The target is a response regulatory domain-containing protein from a Desulfobacteraceae bacterium.

Target sequence: MQDRKSGGHTKKILVVDDQRSQLKLMKQMLKKIGYMAVTVDSAEEAEYILRGEESFLMIITDLKMPWLDGLSFCKKAKIIDPNLKIFALSGFLYDFEMNELEDAGFDGIYEKPINKAQLVEMLNVGIEKSKT

Starting antibody Fv, with its heavy chain (HC) and light chain (LC) each numbered sequentially: VH: DVQLQESGPSLVKPSQTLSLTCSVTGDSVSRESWSWIRKFPGNRLEYMGYVYFDGSTNYNPSLKSRISITRDTSKNQYYLDLNSVTTEDTATYYCANGPFDYWGQGTLVTVSA VL: DIVLTQSPATLSVTPGNSVSLSCRASQSIKKHFHWYQQKSHESPRLLIKYADLLESGIPSRFSGSGSGTDFTLSINSVETEDFGMYFCQQTKGKTATFGGGTKLEIK

Every structure and every effect on binding described here comes from a computer model's prediction, and none has been measured.

Q: What does LC T95I, in CDR-L3, do to the starting design?

A: The modelled interface deteriorates. The threonine only grazes target W67, and the isoleucine makes no lasting contact with the target. Elsewhere, HC S56 loses its hydrogen bond to target K64 and HC E32 comes close to the like charge of target D69, although HC Y52 gains a hydrogen bond to the backbone of target M65. Any cost therefore seems indirect. The starting design remains the current lead.

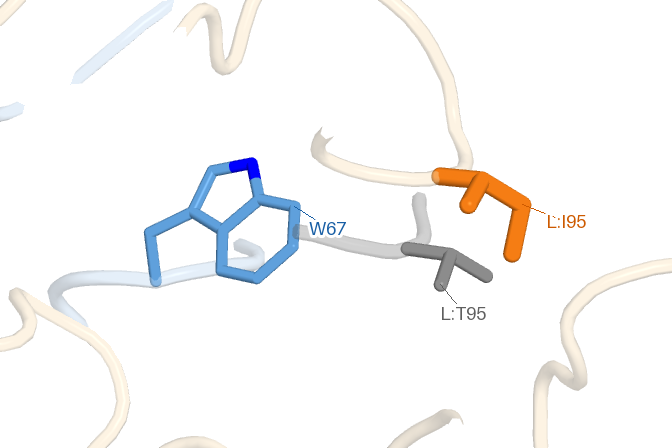
LC T95I beside target W67, with the old side chain in gray, the new one in orange and target residues in blue. In every panel, a dashed line is a polar contact in that particular model; the description keeps to bonds found in a majority of the models.

Q: What happens with HC R31S, in CDR-H1?

A: The modelled interface is essentially unchanged. The arginine sits near target K75, positive against positive, while the serine just brushes target L71 and K75. Removing a repulsion sounds useful, but long, flexible side chains can often turn away from each other, so there may be little to relieve. The swap is not kept.

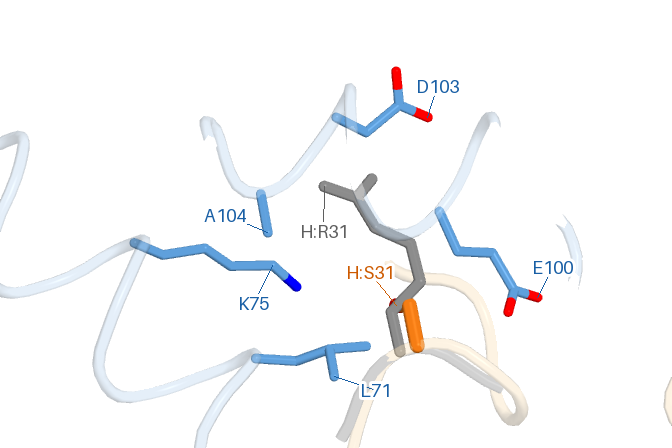
HC R31S with target L71, K75 and E100.

Q: How does a variant with HC F53L and D54S in CDR-H2, plus HC G98N in CDR-H3, fare?

A: The modelled interface deteriorates sharply, and the model cannot place the antibody with confidence. In the current lead, HC F53 lies against target L63, K64, D69, L71 and F96, HC D54 forms a salt bridge with target K64, and HC G98 lightly touches target W67. Leucine offers less surface than an aromatic ring, serine has no charge, and asparagine needs more room than glycine. Any of these could be responsible, and none is kept.

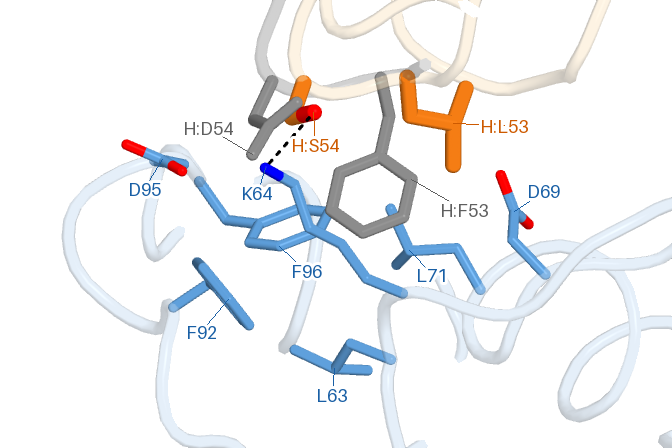
HC F53L and D54S with target L63, K64, D69, L71 and F96.

Q: What about HC Y50W in CDR-H2, together with LC K30N in CDR-L1 and LC D52E in CDR-L2?

A: Here too there is a large deterioration in the modelled interface, with no reliable bound structure. Before the swaps, HC Y50 rests on target P66 and W67, LC K30 pairs with target E45, and LC D52 hydrogen-bonds to target Y48. The variant enlarges a ring, removes a charge and lengthens a hydrogen-bonding side chain all at once, so the cause cannot be singled out. The starting design stays.

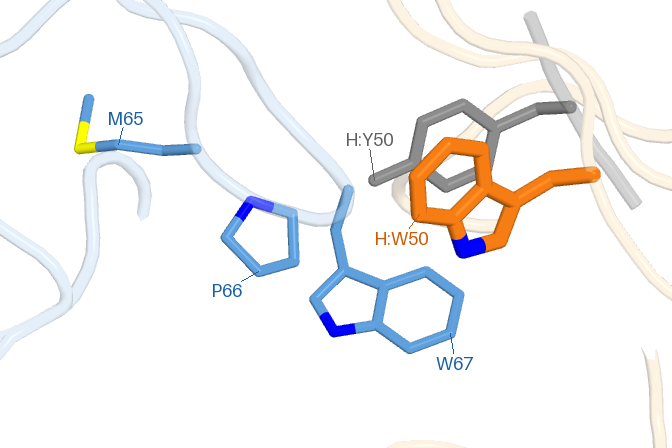
HC Y50W with target M65, P66 and W67.

Q: Suppose we make HC Y50K and S56D in CDR-H2, along with LC K31R in CDR-L1?

A: The modelled interface improves. HC K50 trades the tyrosine's stacking for a hydrogen bond to the backbone of target P66. HC D56 turns the serine's hydrogen bond with target K64 into a salt bridge, giving that lysine an acidic partner alongside HC D54. LC R31 keeps the hydrogen bond to target Y48 and also lies against it, as arginine's flat end group often does with aromatic rings.

Elsewhere, HC R31 gains a salt bridge with target E100 and HC Y52 slips off target M65. Each swap makes chemical sense, but their shares of the gain are unknown. This variant becomes the current lead.

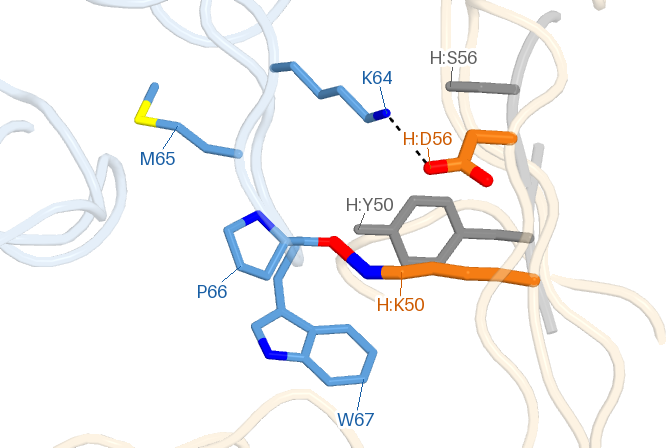
HC Y50K and S56D with target K64, M65, P66 and W67.

Q: What does LC T95I do in this new background?

A: This time the modelled interface holds about level. Threonine and isoleucine both make only glancing contact with target W67. The same swap can thus have different effects in different backgrounds, though in neither does the greasier side chain find useful packing. The current lead keeps its threonine.

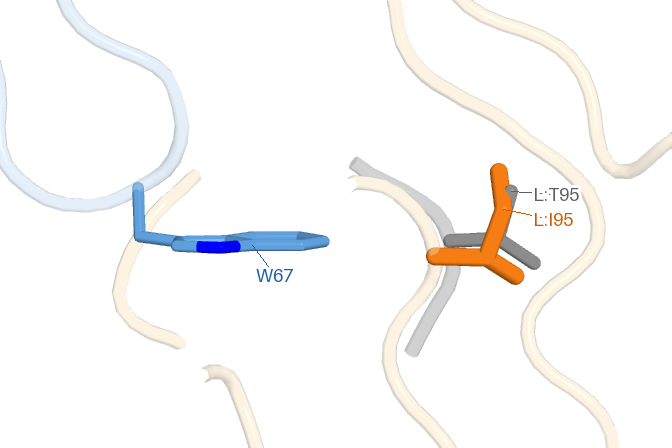
LC T95I with target W67.

Q: What follows from LC H32R, in CDR-L1?

A: The result is a poorer modelled interface. The histidine scarcely reaches target D41 and S42, whereas the arginine forms a salt bridge with D41 and a hydrogen bond with S42. HC D56 also settles against target K64. These gains do not explain the outcome. One possibility is that the new bonds fail to repay the cost of stripping water from charged groups and pinning down a long side chain. The histidine stays.

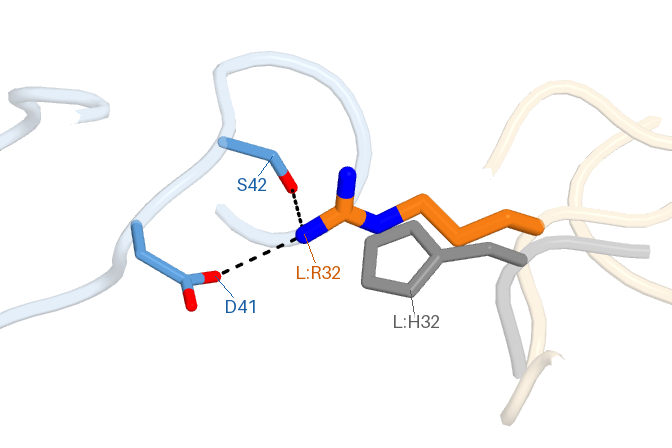
LC H32R with target D41 and S42.

Q: How do HC Y52R in CDR-H2, LC L53I in CDR-L2 and LC A96L in CDR-L3 work together?

A: The modelled interface deteriorates greatly, leaving the placement of the antibody uncertain. In the current lead, HC Y52 covers target K64 and P66, LC L53 leans on target R51, and LC A96 sits against target W67. An arginine might repel K64, isoleucine branches closer to the backbone than leucine, and a leucine might crowd W67. These are untested suspicions, and all the swaps are dropped.

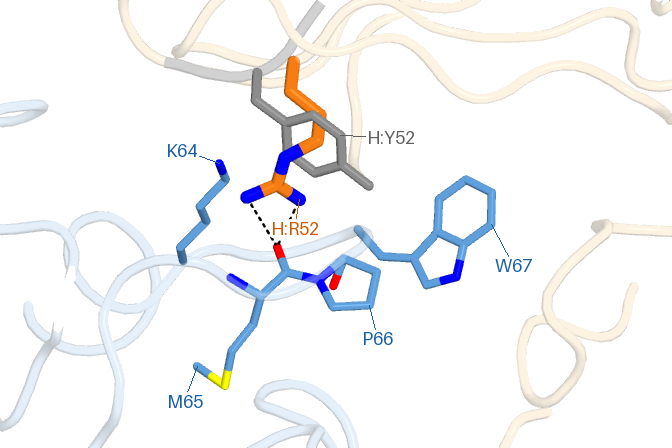
HC Y52R with target K64, M65, P66 and W67.

Q: What if we combine HC D54S in CDR-H2, HC D101E in CDR-H3, LC R31V in CDR-L1 and LC K94H in CDR-L3?

A: Again the modelled interface deteriorates severely, and no trustworthy complex emerges. Serine cannot keep HC D54's salt bridge with target K64, though it would ease a nearby repulsion with target D95. Valine cannot keep LC R31's hydrogen bond to target Y48. HC D101E preserves the charge that pairs with target K76, and LC K94 only skims target W67 to begin with.

Both variants containing HC D54S have now fared very badly, which suggests that the aspartate matters, but other swaps accompany it each time. The current lead is unchanged.

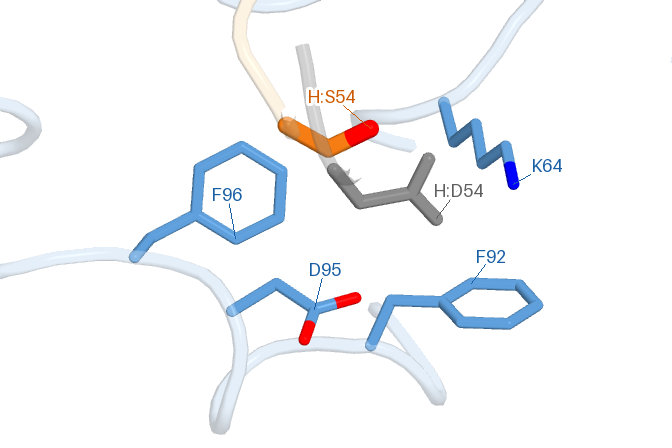
HC D54S with target K64, F92, D95 and F96.

Q: And LC A96T on its own, in CDR-L3?

A: This swap improves the modelled interface. Like the alanine, the threonine sits against target W67, and its slightly greater bulk may fill the space more snugly. The listed shifts in contact are across the interface: HC F53 gains packing on target L71 and L93 and HC D54 on L93, while HC Y52 leaves target P66. A small change beside W67 may therefore reseat the whole antibody. LC T96 joins the current lead.

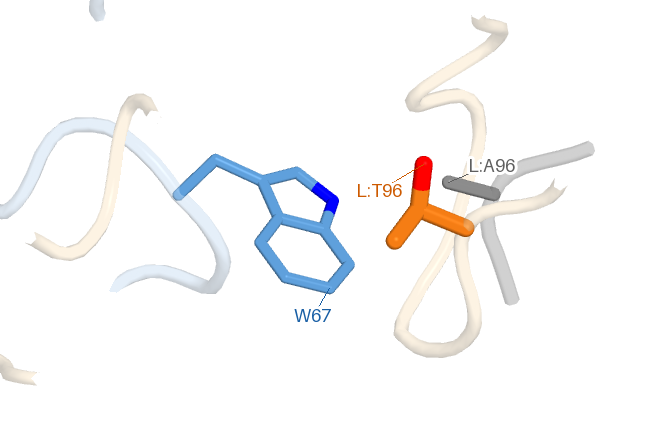
LC A96T with target W67.

Q: What is the effect of HC E32G, in CDR-H1?

A: The modelled interface deteriorates markedly. The glutamate has only faint contact with target D69 and S72, and the glycine with D69 alone. However, HC F53 loses its packing on target L63, D69 and L71 and shifts toward target F92, while HC Y52 returns to target P66. Glycine may loosen CDR-H1 and with it the support for the neighbouring loop. A residue can matter even when it hardly meets the target, and HC E32 stays.

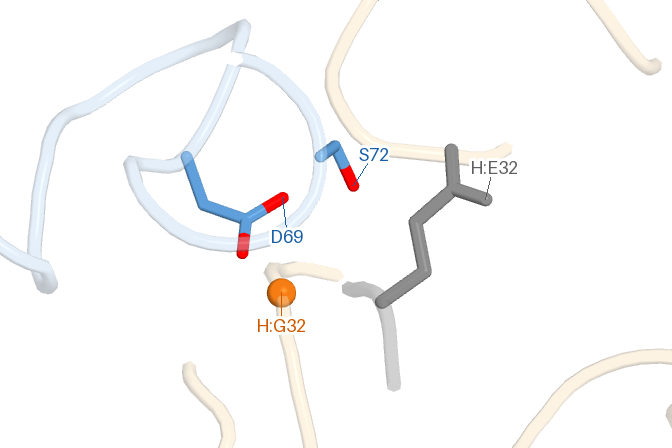
HC E32G with target D69 and S72.

Q: Where do HC Y52F and D56Y in CDR-H2, with LC G93Q in CDR-L3, take us?

A: They lead to a deterioration in the modelled interface. HC F52 still lies on target K64 and adds M65. HC Y56 keeps the aspartate's contact with target Y94 but gives up the salt bridge with K64. LC Q93 loses the hydrogen bond that the glycine backbone makes to target W67.

HC Y47 and K50 also stop packing on target W67, and LC D52 on target Y48, despite new contacts from HC K50 to the W67 backbone and from LC K94 to target P66. The lost charge pair and the disturbance around W67 are both plausible causes. The variant is set aside.

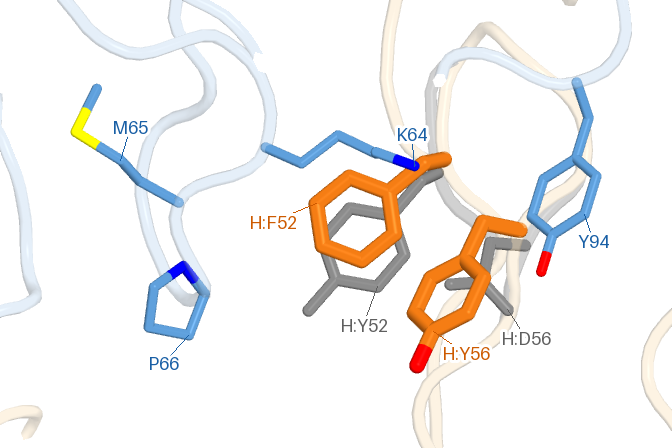
HC Y52F and D56Y with target K64, M65, P66 and Y94.

Q: What comes of HC S30W and S33H in CDR-H1, plus LC H32Y in CDR-L1?

A: The modelled interface gets worse, although each new side chain finds partners. HC W30 packs against target K75 and E100, where the serine made only light contacts. LC Y32 hydrogen-bonds to target D41, S42 and E45. HC H33 reaches target W67 and the backbone of M65, but the serine's backbone hydrogen bond to target D69 disappears.

Meanwhile, HC F53 comes away from target L71 and L93, and HC D54 from L93. The larger residues may win local contacts at the expense of the fit of CDR-H2. None is carried forward.

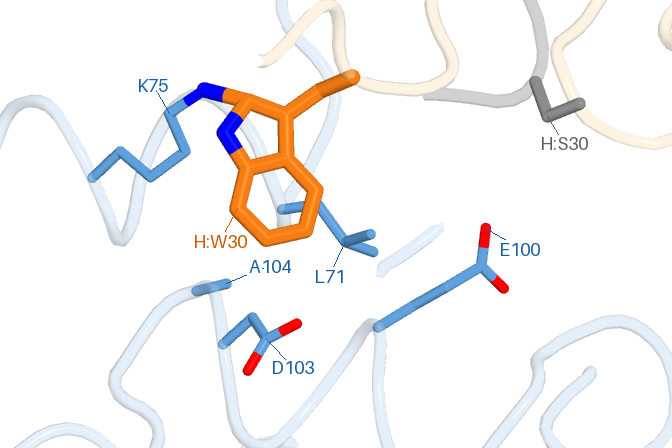
HC S30W with target L71, K75 and E100, with the old binder laid onto the new pose.

Q: What do we get from HC R31S in CDR-H1, HC T57A in CDR-H2, and HC P99A and D101E in CDR-H3?

A: We get an improved modelled interface. HC S31 hydrogen-bonds through its backbone to target K75, replacing the arginine's scattered light contacts. HC position 57 has no stable contact either way. HC P99 packs on target W67, whereas A99 forms a backbone-to-backbone hydrogen bond with it and packs on target L68. Proline lacks a backbone NH, so replacing it may be what allows that bond. The longer HC E101 makes a salt bridge with target K76, which the aspartate in the current lead hardly reaches.

HC R71, in the framework, also pairs with target D95, while HC F53 leaves target L93. HC R31S was neutral alone in the starting design and HC D101E appeared in a much poorer variant, so no single swap can claim the gain. All are kept.

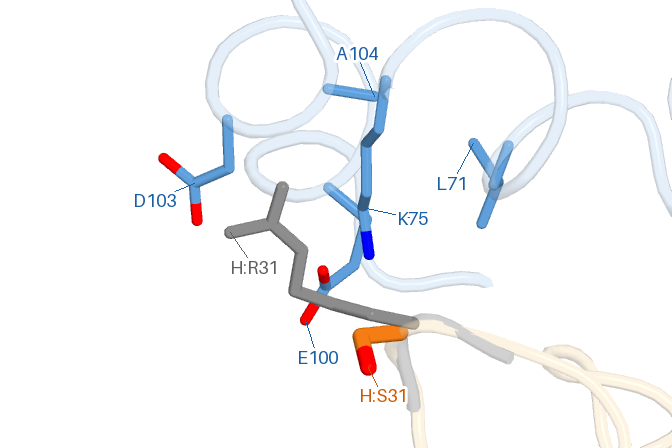
HC R31S with target L71, K75 and E100.

This last variant is the best overall, with a confidently modelled interface that is far better than the starting one. It carries HC R31S, Y50K, S56D, T57A, P99A and D101E, with LC K31R and A96T.

Final sequence: VH: DVQLQESGPSLVKPSQTLSLTCSVTGDSVSSESWSWIRKFPGNRLEYMGKVYFDGDANYNPSLKSRISITRDTSKNQYYLDLNSVTTEDTATYYCANGAFEYWGQGTLVTVSA VL: DIVLTQSPATLSVTPGNSVSLSCRASQSIKRHFHWYQQKSHESPRLLIKYADLLESGIPSRFSGSGSGTDFTLSINSVETEDFGMYFCQQTKGKTTTFGGGTKLEIK

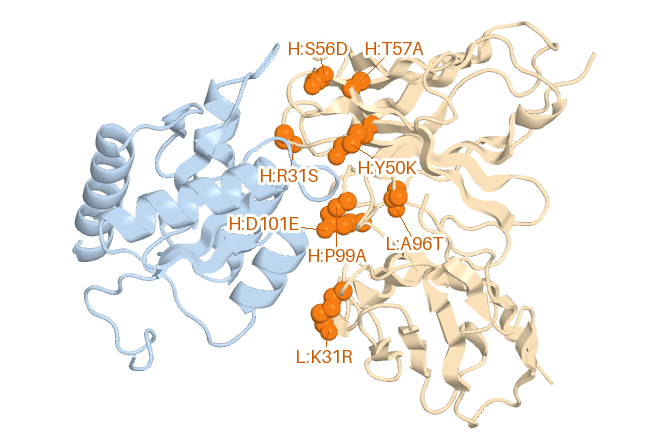
The final complex, with the target in pale blue, the binder in pale orange and the side chains that differ from the start as orange spheres.

Q: So what does this target want from a binder?

A: The predictions favor a close fit around the target loop from L63 to D69. Target W67 is held by the aromatic HC Y47 and F100 and the small LC T91 and T96, while HC A99, K50 and S33 hydrogen-bond to W67, P66 and D69 respectively. Target K64 suits acids at HC 54 and 56, with HC Y52 alongside, and the hydrophobic patch of target L63, L71 and F96 suits an aromatic ring at HC 53.

Around this core, the predictions favor complementary charges: HC E101 for target K76, HC R71 for D95, LC K49 for E47, and LC K30 and K92 for D41. Target Y48 takes side chains that can both pack and hydrogen-bond, such as LC R31 and D52, with LC Y50 and L53 resting against it.

The predictions argue against glycine at HC 32 and arginine at LC 32, and give no reason for isoleucine at LC 95. Less certainly, since these swaps came in groups, they discourage removing the acids that face target K64, shrinking HC F53, or adding bulk at HC 30, HC 33 and LC 93. New contacts at the rim appear to be worth little if the core fit loosens.